Interviewer: How does a binder cover a helical surface where greasy side chains lie among charged ones? Our target is an RNase III domain-containing protein from Mucorales, and the design is a 63-residue minibinder.

The target sequence: MRAFTQTIGVARRSFHCGRTLQDKKAASPSFNAEAVSQQLGVSFKTPNILQRALTHKSYEHGSVPSNERLAYLGARVLQLSACESGLTSSSLQDHVQEHTNLDRLAKKFDGLNLADGMQYHVPGPNMPPKIKATAVNAVVGAVYHDQGYAAAQEFVKKHVL

The starting binder: SKAVRLVERYLEEDMDPDDVLEEAREQGIDKKDIIEIAEVLLKDSGAPPDEERPLIQLRAALQ

Designer: It has to bury nonpolar surface while leaving charges with partners or water. All structures and outcomes here are computed, not measured.

Interviewer: Binder Ala47, in a loop, rests against target Tyr72. Does Ala47Leu damage the interface?

Designer: No, binding likely holds. Leucine still meets Tyr72, but the pose shifts and binder Glu36 loses its packing against target Leu92. The starting design remains the parent, the best so far and the basis for each variant.

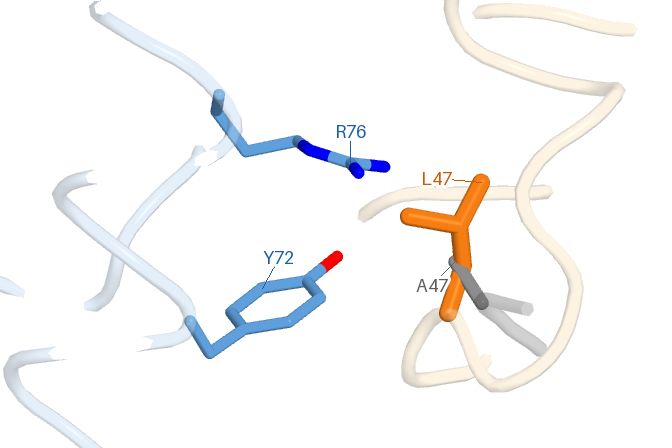
Ala47Leu beside target Tyr72 and Arg76, with the old side chain gray, the new one orange and target residues blue. In every panel, a dashed line is a polar contact in that particular model; the discussion ignores those that don't recur across predictions.

Interviewer: Binder Leu11 contacts target Phe4, Glu12 hydrogen-bonds to target Tyr144, Glu36 to the target's Leu92 backbone, and Asp50 has no steady partner. Is Leu11Lys/Glu12Asp/Glu36Arg/Asp50Ser a downgrade?

Designer: Yes, a large predicted downgrade, with no reliable placement. Several contacts may be disturbed, so no single substitution takes the blame.

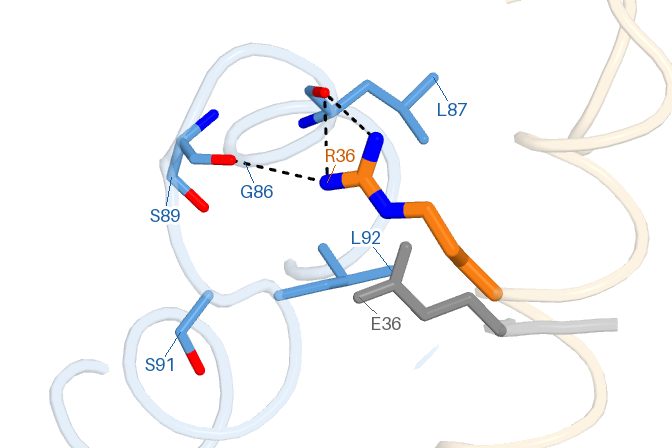
Glu36Arg near target Leu87 and Leu92.

Interviewer: Characterise Glu12Phe, which replaces only that helix 1 partner of target Tyr144.

Designer: Predicted binding is severely impaired, and the pose is uncertain. A bulky ring may not fit there.

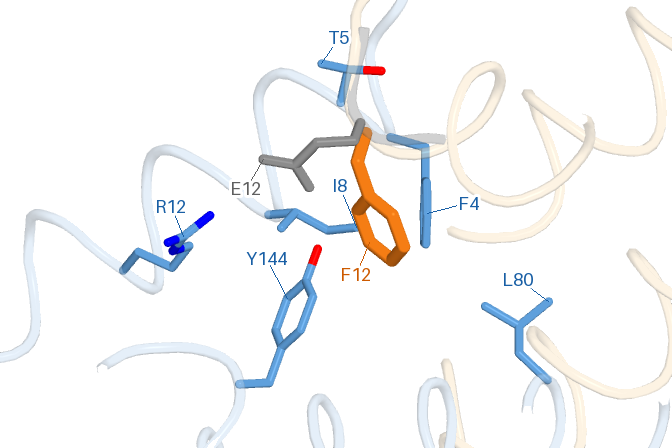
Glu12Phe laid onto the parent's pose, near target Phe4 and Tyr144.

Interviewer: Binder Ser45 hydrogen-bonds to target Arg76. Ala47 and Glu51 touch target Tyr72, and Glu51 also pairs with target Arg69. Assess whether Ser45Pro/Ala47Leu/Glu51Pro damages binding.

Designer: It does; modelled binding suffers, and no dependable pose emerges. Ala47Leu is tolerated alone, so suspicion falls on the prolines, which remove polar groups and constrain the backbone.

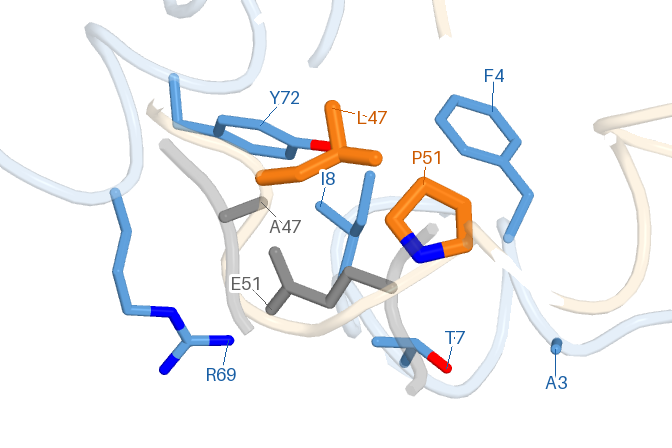
Glu51Pro and Ala47Leu near target Arg69 and Tyr72.

Interviewer: Binder Leu41, in helix 3, lies against target Gln79 and Leu80, its backbone bonding to target Arg76. Glu13 grazes target Arg2, and Asp44 target Gln79. Is binding diminished in Glu13Lys/Leu41Glu/Asp44Glu?

Designer: Yes, greatly diminished in the prediction, which cannot place it reliably. Burying a charge at position 41 is a plausible cause, though not an isolated one.

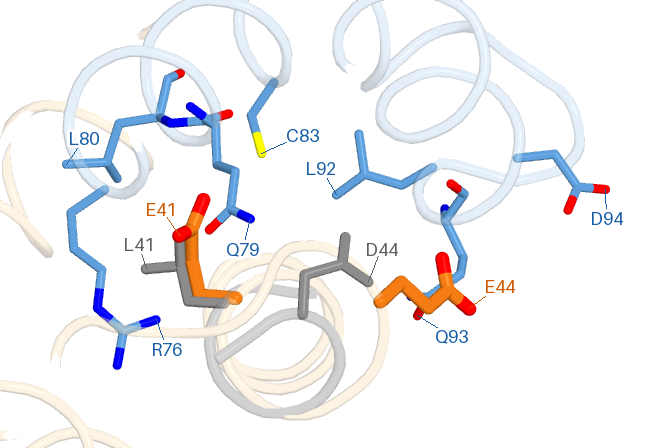
Leu41Glu and Asp44Glu laid onto the parent's pose, near target Gln79 and Leu80.

Interviewer: Asp14Gly/Glu36Ala/Leu41Met/Glu51Pro alters the binder's partners for target Arg2, Leu92, Leu80 and Arg69, respectively. Is it likely to be harmful?

Designer: Yes, likely very harmful, leaving no trustworthy pose. Removing salt-bridging acids and putting proline in helix 4 could both contribute.

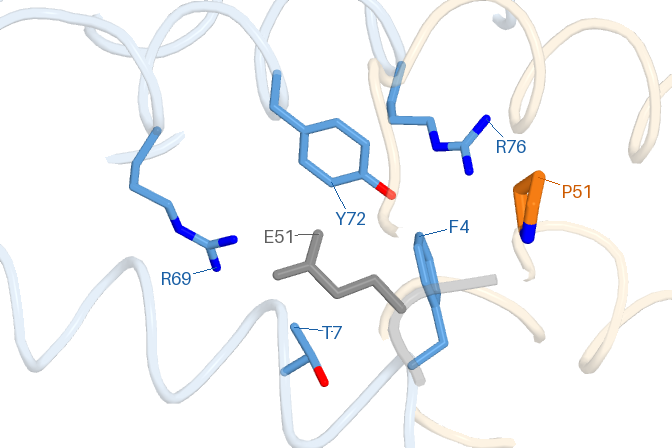
Glu51Pro laid onto the parent's pose, near target Arg69 and Tyr72.

Interviewer: Binder Asp44, in a loop, only brushes target Gln79. Can you tell me whether Asp44Thr damages the interface?

Designer: Yes, binding likely suffers badly, and the placement is unresolved. That faint contact doesn't explain the loss.

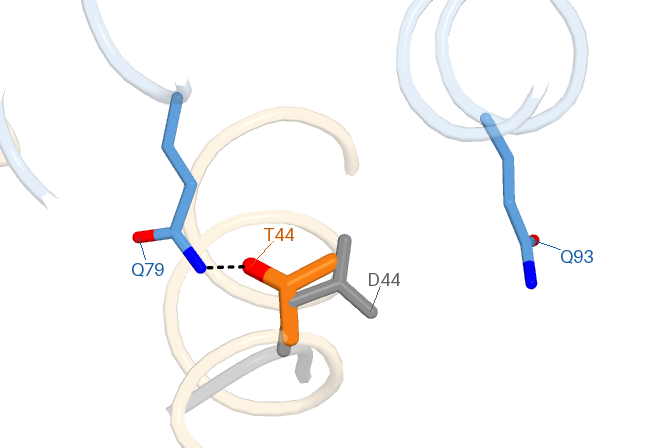
Asp44Thr near target Gln79 and Gln93.

Interviewer: Glu12Ser revisits the binder's hydrogen bond to target Tyr144. Should we consider it a downgrade?

Designer: No, a large predicted upgrade, and it becomes the parent. Serine only grazes Tyr144, so glutamate's hydrogen bond appears dispensable. Given phenylalanine's result, a small neutral side chain may simply fit better.

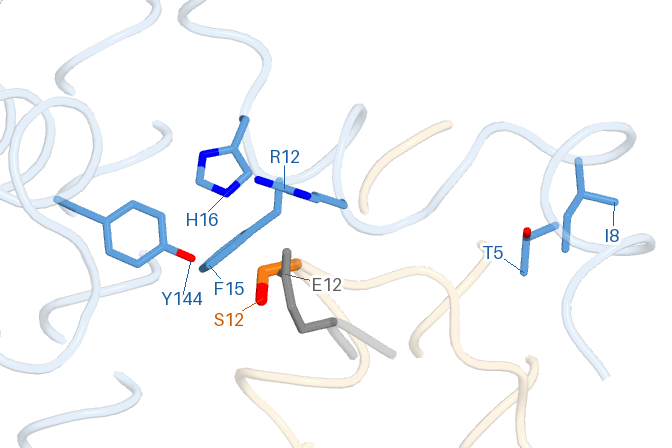
Glu12Ser near target Phe15 and Tyr144.

Interviewer: Binder Asp16, in a loop, skims target Met1 and Arg2. Characterise Asp16Glu.

Designer: Predicted binding is essentially unchanged, so the parent stays. Glutamate finds no steady partner, suggesting a peripheral position, though binder Asp44 gains a backbone hydrogen bond with target Arg76.

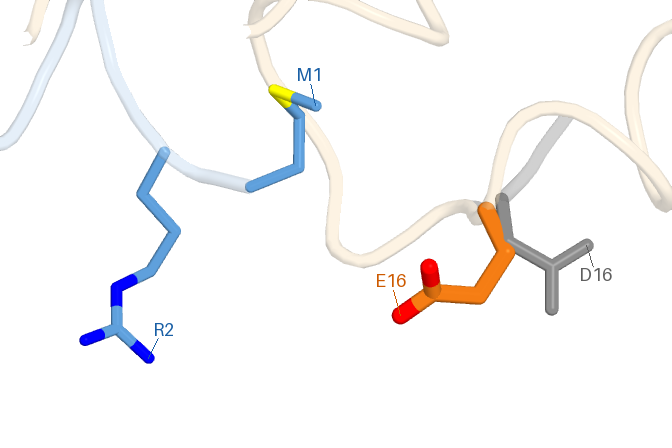
Asp16Glu near target Met1 and Arg2.

Interviewer: Binder Glu13, also in a loop, has no lasting target contact. Assess whether Glu13Asp damages binding.

Designer: It does; computed binding suffers greatly, without a convincing pose. The charge is conserved, and the contacts offer no explanation.

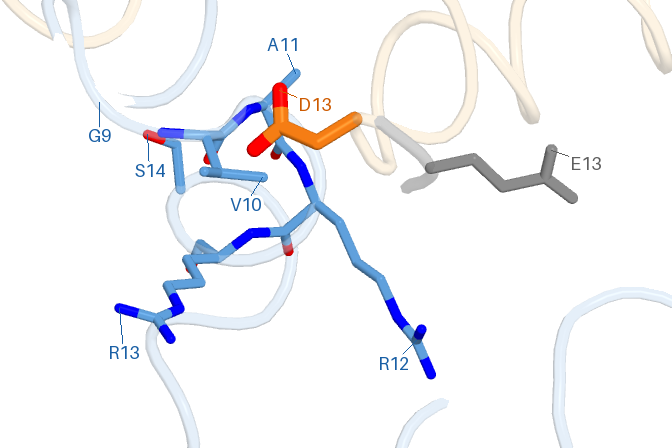
Glu13Asp laid onto the parent's pose, near target Arg12 and Arg13.

Interviewer: Binder Glu8 touches target Leu80 and Tyr149 and hydrogen-bonds to target Tyr144. Asp16 skims the target's first residues, Gly46 has no steady partner, and Ala47 meets target Tyr72. Is binding diminished in Glu8His/Asp16Glu/Gly46Glu/Ala47Leu?

Designer: No, it is predicted to be enhanced, and this becomes the parent. In a shifted pose, His8 keeps those contacts and, like binder Ser12, reaches target Phe15. Glu46 pairs with target Lys130, while Leu47 and Glu51 engage target Arg76. Histidine's ring may suit its aromatic neighbours, but its contribution isn't isolated.

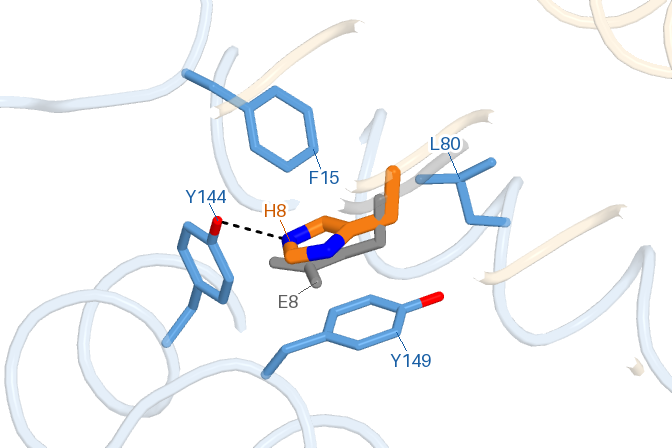
Glu8His among target Phe15, Leu80, Tyr144 and Tyr149.

Interviewer: Binder Glu36, Lys43 and Pro48 lean on target Leu92, Gln93 and Tyr72, respectively. Is Glu36Ala/Lys43Ser/Pro48Glu likely to be harmful?

Designer: No, likely beneficial, and it is carried forward. Ala36 and Ser43 keep only glancing contact. Glu48 forms a salt bridge with target Arg69 and lies against target Tyr72, adding a backbone hydrogen bond. Binder Glu51 also bonds to that tyrosine, and Val40 reaches target Cys83. These gains may outweigh the lost bridges to target Lys130 and Arg76.

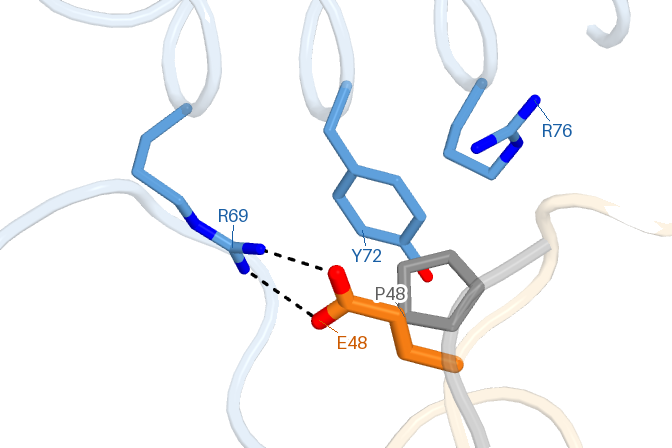
Pro48Glu near target Arg69, Tyr72 and Arg76.

Interviewer: Binder Asp33 contacts target Leu87, Val40 nestles among target Cys83, Leu92, Gln93 and Val96, and Glu46 brushes target Tyr72 and Arg76. Does Asp33Tyr/Val40Arg/Glu46Asp damage the interface?

Designer: Yes, binding likely suffers severely, with no credible placement. A long, charged arginine in valine's largely nonpolar niche is my suspect, though the other substitutions could matter.

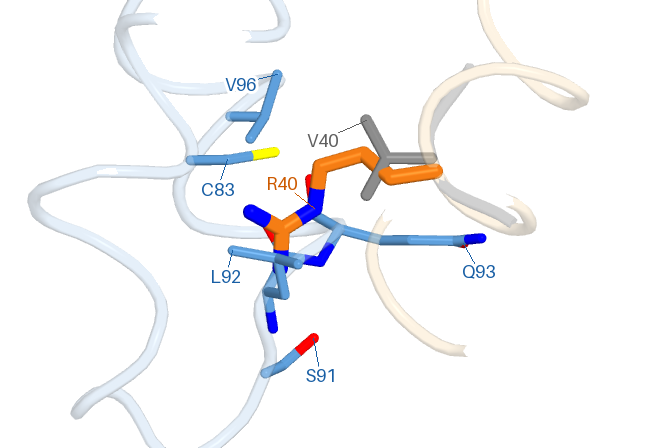
Val40Arg laid onto the parent's pose, near target Cys83, Leu92 and Val96.

Interviewer: Binder Leu41 sits against target Gln79 and Leu80. Is Leu41Asn a downgrade from the parent?

Designer: Yes, a steep predicted downgrade. Asparagine hardly reaches either residue. Binder Val7 and Val40 lose target Leu80 and Cys83, respectively, and Glu39 loses its backbone hydrogen bond with target Gln93. Leucine's nonpolar bulk probably helps seat both helices.

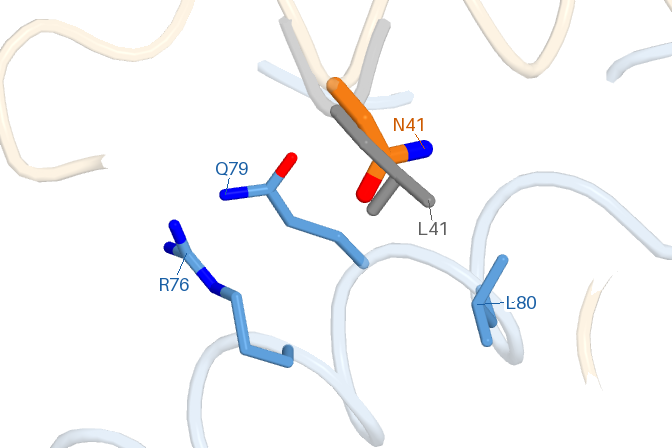
Leu41Asn near target Arg76, Gln79 and Leu80.

Interviewer: Binder His8 contacts target Leu80, Tyr144 and Tyr149, and Glu48 holds target Arg69 and Tyr72. Asp14 and Pro54 in the binder lack steady partners. Characterise His8Glu/Asp14Gly/Glu48Met/Pro54Ala.

Designer: Modelled binding is heavily impaired. Glu8 retains histidine's partners, Gly14 grazes target Thr5, and Ala54 stays unengaged. Met48 still touches Tyr72 but loses the polar bonds, a possible cause despite binder Glu51 regaining target Arg76.

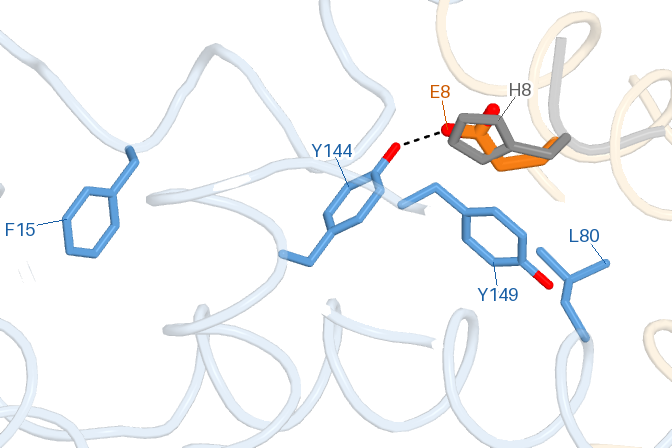
His8Glu near target Leu80, Tyr144 and Tyr149.

Interviewer: Binder Leu11 now lacks a steady partner, Ala36 skims target Leu92, Leu47 skims target Tyr72 and Arg76, and Glu48 bridges to target Arg69. Is binding diminished in Leu11Met/Ala36Leu/Leu47Tyr/Glu48Val?

Designer: Yes, sharply diminished in the prediction. The pose shifts: Met11 meets target Phe15, Leu36 remains marginal, Tyr47 has no stable contact, and Val48 keeps only packing against target Tyr72. Binder Glu39 loses its bond with target Gln93. The missing acid at 48 may again matter, but it is never changed alone.

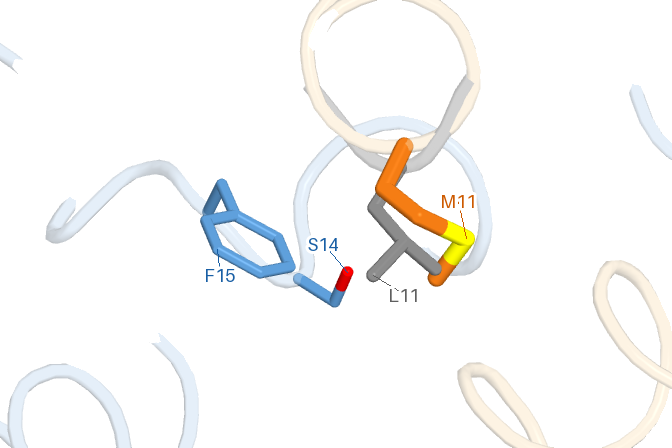
Leu11Met near target Ser14 and Phe15.

Interviewer: Which design comes out best overall?

Designer: The one carrying Glu8His/Glu12Ser/Asp16Glu/Glu36Ala/Lys43Ser/Gly46Glu/Ala47Leu/Pro48Glu. Its predicted binding is far better than the starting design's, and its interface is confidently modelled.

Its sequence: SKAVRLVHRYLSEDMEPDDVLEEAREQGIDKKDIIAIAEVLLSDSELEPDEERPLIQLRAALQ

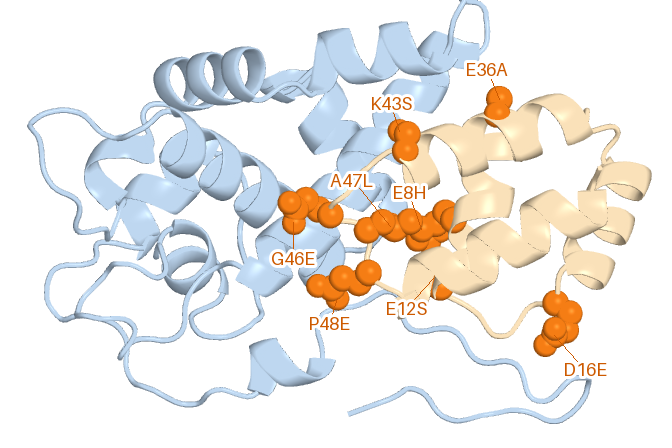
The final complex, with the target pale blue, the binder pale orange and side chains that differ from the start as orange spheres.

Interviewer: What does this target want from a binder?

Designer: The predictions favor a nonpolar centre, with binder Val4, Val7, Ile37, Val40 and Leu41 covering target Leu80, Cys83, Leu87, Leu92 and Val96. In helix 1 they favor a small serine at 12 and accommodate histidine at 8, against target Tyr144 and Tyr149.

Around that centre they favor acids. Binder Asp44, Glu48 and Asp50 pair with target Arg76, Arg69 and Arg2, respectively, while Glu48 and Glu51 hold target Tyr72.

They disfavor a polar residue at binder position 41, a bulky ring at 12, and even the modest Asp44Thr and Glu13Asp. Less certainly, because these come with other substitutions, they argue against arginine at 40, proline at 45 or 51, and nonpolar replacements for Glu48.